The target is a restriction endonuclease from Planctomycetota: MTIRTNHYEAAFEAYLRQLQTPYVAVDESRRSLTPEGSIKNVDFIVSPSGSEMSWLVDVKGRQFPSGRKNRYWKNWATIDDLQAMAQWELLFGPQFRGLFVFAYCVTGDMAPLPHDFLFPFKGEIYAFVGVRIDLYAAWARRISPKWRTIAMPTTAFRQLAQPLKLFLETQIVSGGDFDRRRATEMAPLY

The starting design is a 64-residue minibinder: NKDDQRFLKPLKRGKKNIESMLEELKESSDDDDDDSKEEIKKYELYIEIVDNIIYEFLVSIAQQ

The two are predicted to dock like this:
Amino acid sequence: MTIRTNHYEAAFEAYLRQLQTPYVAVDESRRSLTPEGSIKNVDFIVSPSGSEMSWLVDVKGRQFPSGRKNRYWKNWATIDDLQAMAQWELLFGPQFRGLFVFAYCVTGDMAPLPHDFLFPFKGEIYAFVGVRIDLYAAWARRISPKWRTIAMPTTAFRQLAQPLKLFLETQIVSGGDFDRRRATEMAPLY
Amino acid sequence: NKDDQRFLKPLKRGKKNIESMLEELKESSDDDDDDSKEEIKKYELYIEIVDNIIYEFLVSIAQQ
């Protein structure tokens, strides 16, 4: 049993359970596994039913909306997060892909996803958005060298990120690639 | 059961991939090279992490 002190990760796990999506939660207490420092673990390994692909998931909690006039969709990560996820992809092999999941806690009257994708949990409303690690790496730009943070430009993030549910749905056999037809049939990010 | 094997099979395959990389690293490395020794220890630790993930999953399904 994993003890969750982060309400974003708790909400994410509850969402997976509601969808009956198979997953393994990785124990947070194992983040420092070497004498020299930490080897970062993934937060979850998610294996959607009927798919040969598994997702190596790092959950990033953010309040939504952000910035003036709700223009900034917080999607920042650290360089270390990206590097750790890329390393785990390499180590596990081609049937695993890394996924950043942005767990947005909706605090205003605007949401990043349509109503059908919102998840009420313990008095809050969450919206989960995913971006593959390879796509994030291709678009990310350094935004703070001092804090080693990166982010996708907001326009690119809004166009390329997808509702988490699309990553969890059963796919027609495609060698692990995301079904582009299904993506065009779903509501876009706002 | 069948659903549990869906979880375990990818994890075990991932572990085998890491083990293969470790074996290649050992075969290509000089035993006296400190950088190679450090890299080997990193891969051994990765395997230990995956073993623990598999163990925790098995414990979780035994408690259901």

The site on the target spans strands (including V24, I45 and F96), a helical stretch (including W88, L91 and F92) and surrounding loops. All structures and outcomes here are computed by a structure prediction model rather than measured, so real binding may differ. Each round alters the running best, initially the starting design, and is compared with it.

Q: Round 1 makes V50A in the binder's second helix. The starting design has no reliable placement on the target, so V50 has no contacts to describe. What does a smaller side chain do?

A: Predicted affinity is higher, and V50A is carried forward. The binder now takes a definite position, with A50 against target F92. Valine's branched side chain probably crowds this spot, whereas alanine's methyl group lets the helix approach the ring.

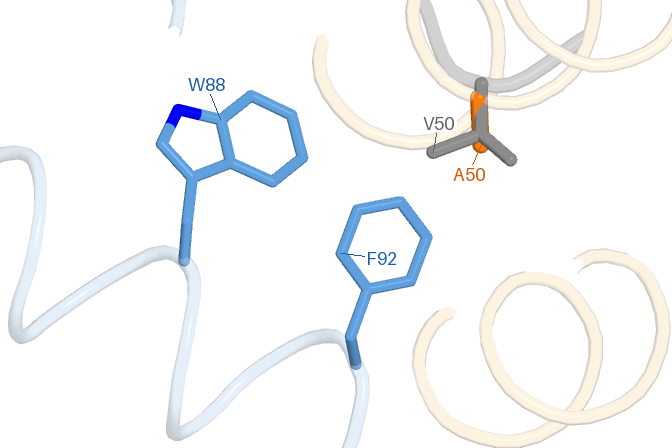
V50A, with the old side chain in gray, the new one in orange, and target W88 and F92 in blue. In every panel, a dashed line is a polar contact in that particular model; the text goes by what most predictions agree on, which may be fewer bonds.

Q: Binder I53, one turn along, rests against target V26 and I45. How does I53A fare in round 2?

A: It lowers predicted affinity and is dropped. The binder's placement becomes uncertain, likely because alanine is too short to reach the hydrophobic pair that isoleucine covers.

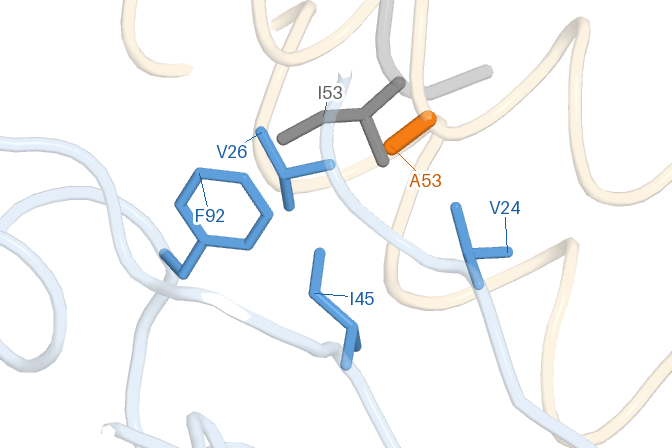
I53A, with target V24, V26, I45 and F92.

Q: Round 3 makes L11F in the first helix, where the leucine touches target F96. What comes of offering that ring an aromatic partner?

A: Predicted affinity is much lower, with no dependable binding position, so L11 stays. Aromatic rings can pack well together, but this space may not fit one that is larger and stiffer than leucine.

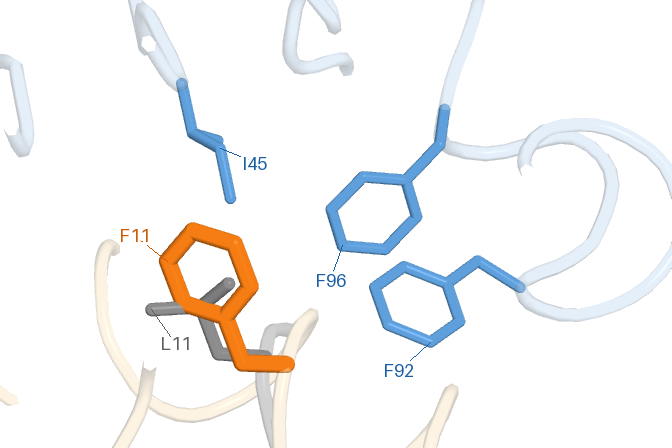
L11F, with target I45, F92 and F96.

Q: Binder L45, in the second helix, contacts target I39. What happens with L45I in round 4?

A: Predicted affinity is about the same, and the running best keeps leucine. The isoleucine touches target T34 as well as I39, while binder Y46 loses its contact with target Q87. The two isomers seem to serve similarly, with the gain and loss perhaps cancelling.

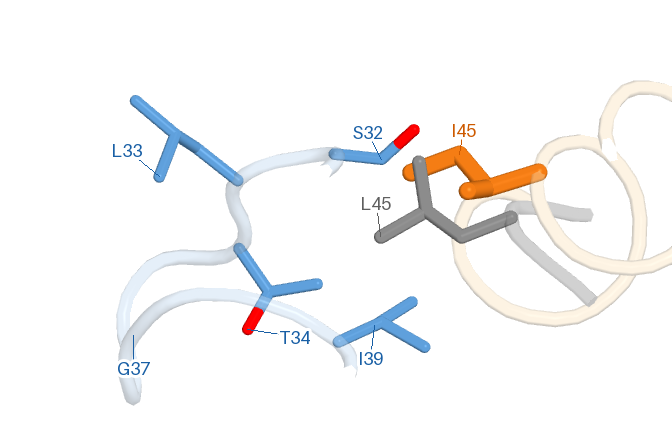
L45I, with target S32, L33, T34, G37 and I39.

Q: Next door, binder Y46 lies against target I39, Q87, W88 and L91. What if round 5 removes its hydroxyl with Y46F?

A: The result is far lower predicted affinity and no settled placement, so tyrosine remains. Since the ring is preserved, the hydroxyl appears to matter. No hydrogen bond is seen for it, however, and the contacts do not explain so large a loss.

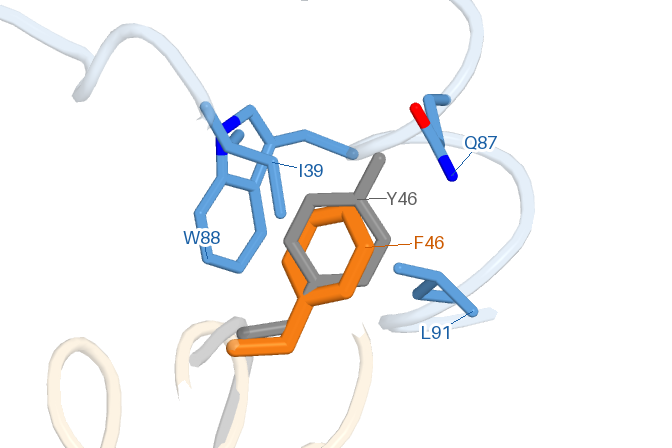
Y46F, with target I39, Q87, W88 and L91.

Q: Round 6 pairs N17G with E56Q. Binder N17, in the first helix, hydrogen-bonds to the backbone of target L90 and L91, and E56, in the second, forms a salt bridge with target R30. How does the pair do?

A: Predicted affinity is much lower, and neither change is kept. The model cannot place this variant reliably. Glycine removes the bonding side chain and tends to loosen helices, while glutamine removes the charge that complements arginine. Either or both could be responsible.

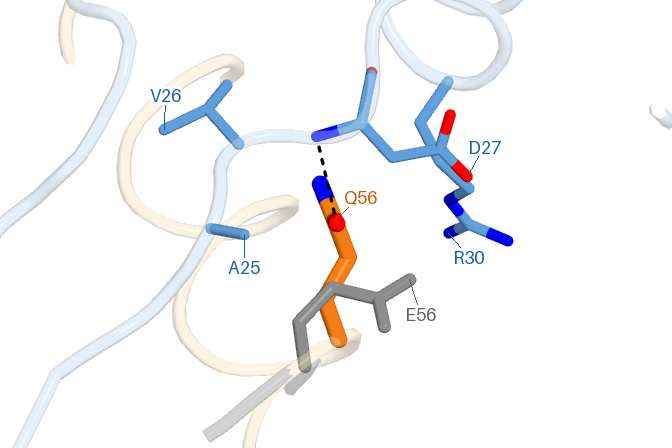
E56Q, with target A25, V26, D27 and R30.

Q: Binder M21, in the first helix, leans on target L90 and L91, while K41, in the second, has no consistent partner. What follows from M21Q and K41R in round 7?

A: Together they give higher predicted affinity, and both join V50A in the running best. Q21 hydrogen-bonds to the backbone of target L90 and L91, binder N17 gains contact with target F92, and R41 has no consistent partner at this stage. An amide can satisfy exposed backbone groups, making Q21 the likelier contributor, but neither change is tested alone.

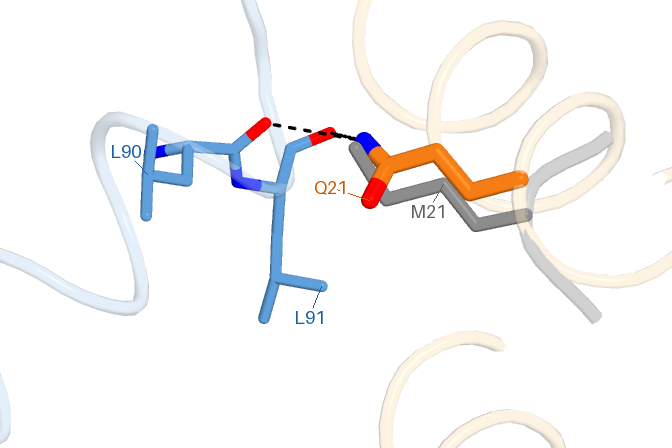
M21Q, with target L90 and L91.

Q: Round 8 combines A50Y and E56K. Binder A50 touches target F92, and E56 now sits against target D27, which shares its negative charge. What do a large ring and a reversed charge bring?

A: They bring far lower predicted affinity and are discarded, with no trustworthy complex to inspect. Tyrosine may overfill a spot where even valine does worse than alanine. Lysine might suit target D27 but be repelled by target R30. The two effects cannot be separated.

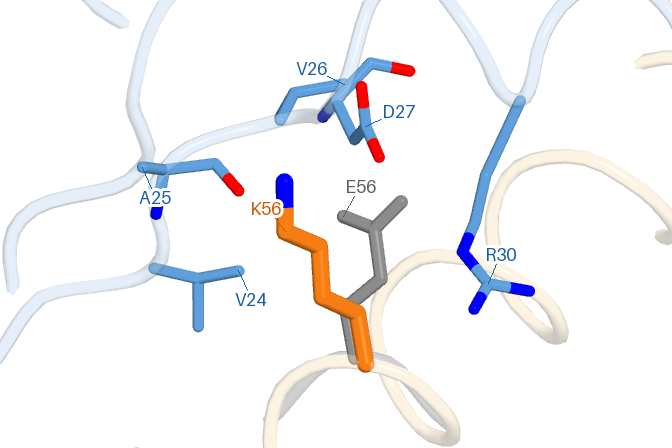
E56K laid onto the earlier design's pose, with target V24, A25, V26, D27 and R30.

Q: Binder G14, in the first helix, only grazes target L91, F92 and F96. How does G14F turn out in round 9?

A: Predicted affinity ends up much lower, so glycine stays. The binder no longer docks in a clear way. What looks like an empty hydrophobic space may be a close approach between the proteins, with no room for a ring.

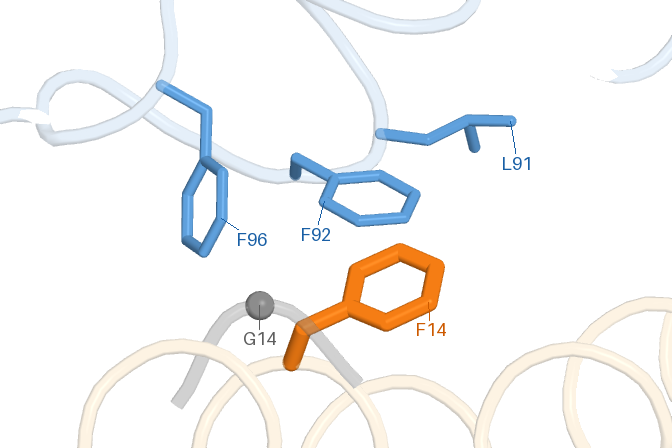
G14F, with target L91, F92 and F96.

Q: Round 10 makes L11W, where the binder's leucine now contacts target I45. What is the effect?

A: Much lower predicted affinity rules the change out, and the placement is again uncertain. Both phenylalanine and tryptophan do poorly here, suggesting a space shaped for a smaller aliphatic side chain.

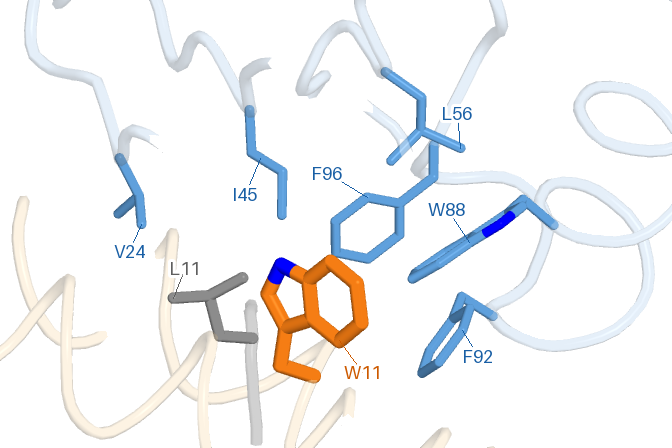
L11W, with target V24, I45, L56, W88, F92 and F96.

Q: Binder R6, early in the first helix, brushes target S49 and G50, while Y46 sits against target I39, W88 and L91. What do R6I and Y46Q do in round 11?

A: Predicted affinity is far lower, and both are left behind. No clear binding position emerges. Losing the tyrosine ring against three hydrophobic partners is the more plausible cause, although R6I may contribute.

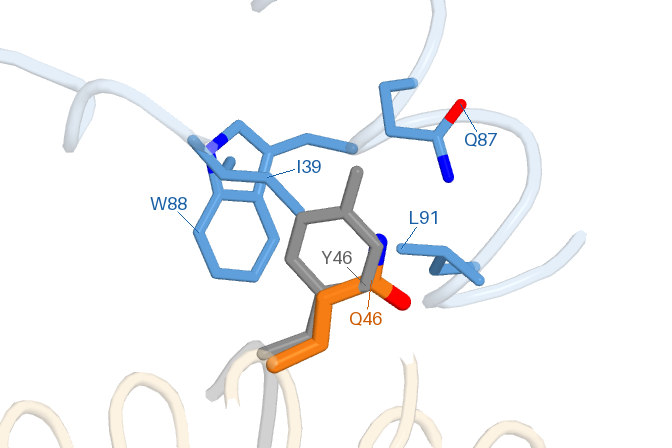
Y46Q, with target I39, Q87, W88 and L91.

Q: Round 12 makes I53V and F57I in the second helix. Binder I53 covers target V26 and I45, and F57 covers target V24. How do smaller hydrophobic residues compare?

A: They leave predicted affinity much lower and are not adopted. The binder loses its defined position, perhaps because neither residue reaches far enough across the patch. That fits the result for I53A, though each change's share is unknown.

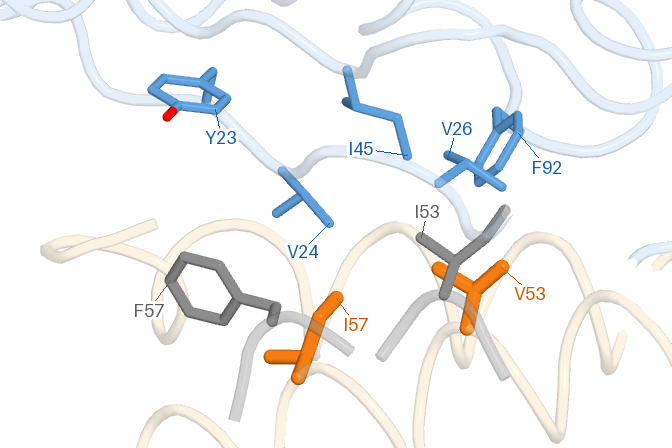
I53V and F57I, with target Y23, V24, V26, I45 and F92.

Q: Binder Y46 contacts target I39, W88 and L91, while nearby E48 only skims target L33. What about Y46M with E48W in round 13?

A: With predicted affinity far lower and no reliable placement, the running best stands. Methionine is hydrophobic but lacks tyrosine's ring and hydroxyl, so the loss fits a specific need for tyrosine. The bulky tryptophan could also interfere.

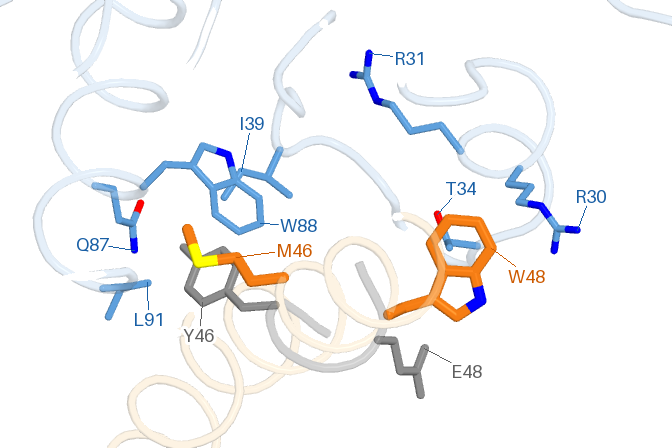
Y46M and E48W, with target R30, R31, T34, I39, Q87, W88 and L91.

Q: Binder L45 now touches target loop residues P35 and I39. Where does L45F lead in round 14?

A: It leads to much lower predicted affinity, and leucine is retained. The complex becomes poorly defined. Since isoleucine is tolerated, the loop probably accepts some variation in shape but not a ring's extra bulk.

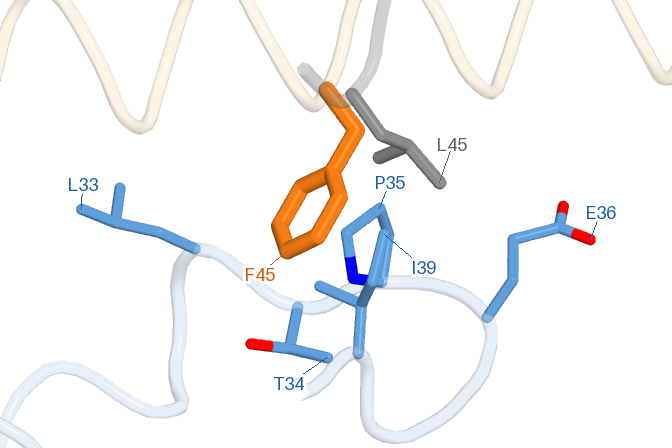
L45F, with target L33, T34, P35, E36 and I39.

Q: Binder F7, in the first helix, nestles among target Y23, V24, I45 and S47. What does F7W do in round 15?

A: Predicted affinity is far lower, so F7 stays. The variant finds no convincing position, which suggests that a niche fitting one ring cannot take tryptophan's fused pair.

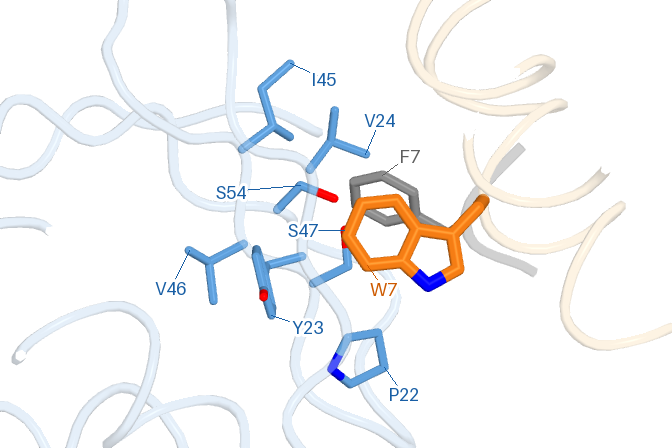
F7W, with target P22, Y23, V24, I45 and S47.

Q: Round 16 makes N17W. The binder's asparagine hydrogen-bonds to the backbone of target L91 and touches target F92. How does tryptophan compare?

A: It gives much lower predicted affinity and is set aside. The placement is unresolved, but tryptophan probably cannot reproduce the short amide's hydrogen bond and may crowd the target helix. Losing that amide could also help explain round 6.

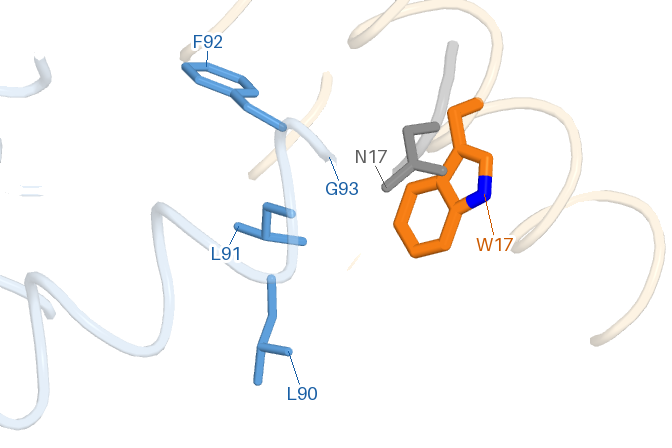
N17W, with target L90, L91, F92 and G93.

Q: Binder P10, in the first helix, rests on target F96. What happens with P10R in round 17?

A: Predicted affinity is much higher, and P10R enters the running best. R10 hydrogen-bonds to target S47 and S54 and to the backbone of S51 and E52, while lying against target E52, M53, Q95 and F96. Elsewhere, binder D3 gains contact with target S49 and a hydrogen bond to the G50 backbone, and binder I49 meets target N41.

Arginine's long stem likely preserves the packing while its tip donates hydrogen bonds to the oxygen atoms in and around this loop. Removing proline may also steady the helix.

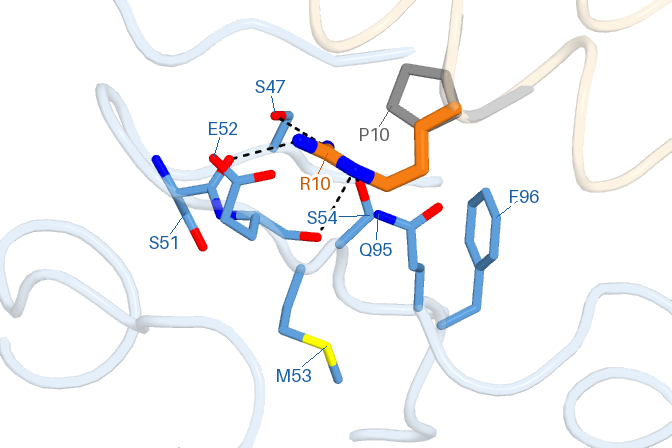
P10R, with target S47, S51, E52, M53, S54, Q95 and F96.

Q: Binder N52, in the second helix, makes only glancing contact with target D27. What does N52S do in round 18?

A: Predicted affinity is essentially unchanged, and the running best keeps asparagine. Serine has no consistent target contact, so this position probably contributes little with either residue.

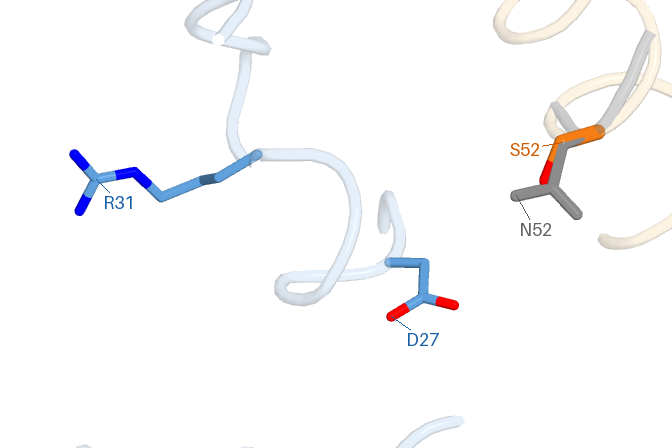
N52S, with target D27 and R31.

The best design overall comes from round 17 and carries P10R, M21Q, K41R and V50A. Its predicted affinity is far higher than the starting design's, and its interface is modelled with confidence.

Its sequence is: NKDDQRFLKRLKRGKKNIESQLEELKESSDDDDDDSKEEIRKYELYIEIADNIIYEFLVSIAQQ

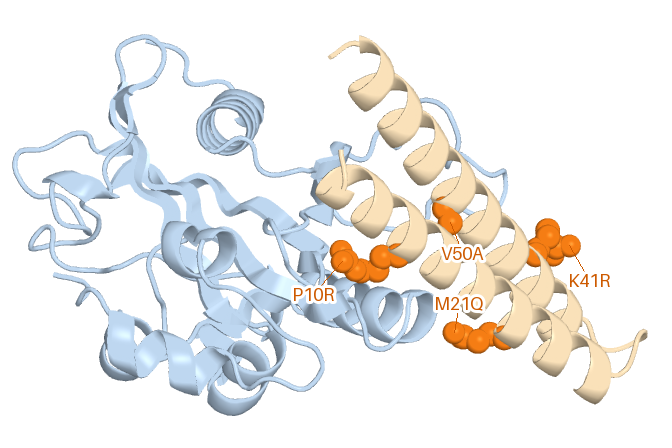
The whole final complex, with the target in pale blue, the binder in pale orange and the side chains that differ from the start as orange spheres.

Against this target, the predictions favor a closely fitted hydrophobic core. On the binder's first helix, F7 sits by target V24 and I45, L11 by target I45 and F96, and I18 by target L91 and F92. On the second, they favor leucine or isoleucine at 45 against target I39, tyrosine at 46 against target W88 and L91, and a small alanine at 50 against target F92. Binder I53 and F57 supply larger hydrophobic side chains over the patch around target V24.

Around that core, they favor polar side chains that reach the target's backbone and loops. Arginine at binder position 10 is the clearest case, with more tentative support for amides at 17 and 21. In the final model, binder R41 and E56 form salt bridges with target E36 and R30 respectively, though neither is tested alone.

The predictions disfavor enlarging binder F7 to tryptophan, putting aromatic rings at 11, 14, 17 or 45, shortening I53 and replacing Y46, even with phenylalanine. At this site they reward side chains that match the available space, and give no sign of rewarding added aromatic bulk.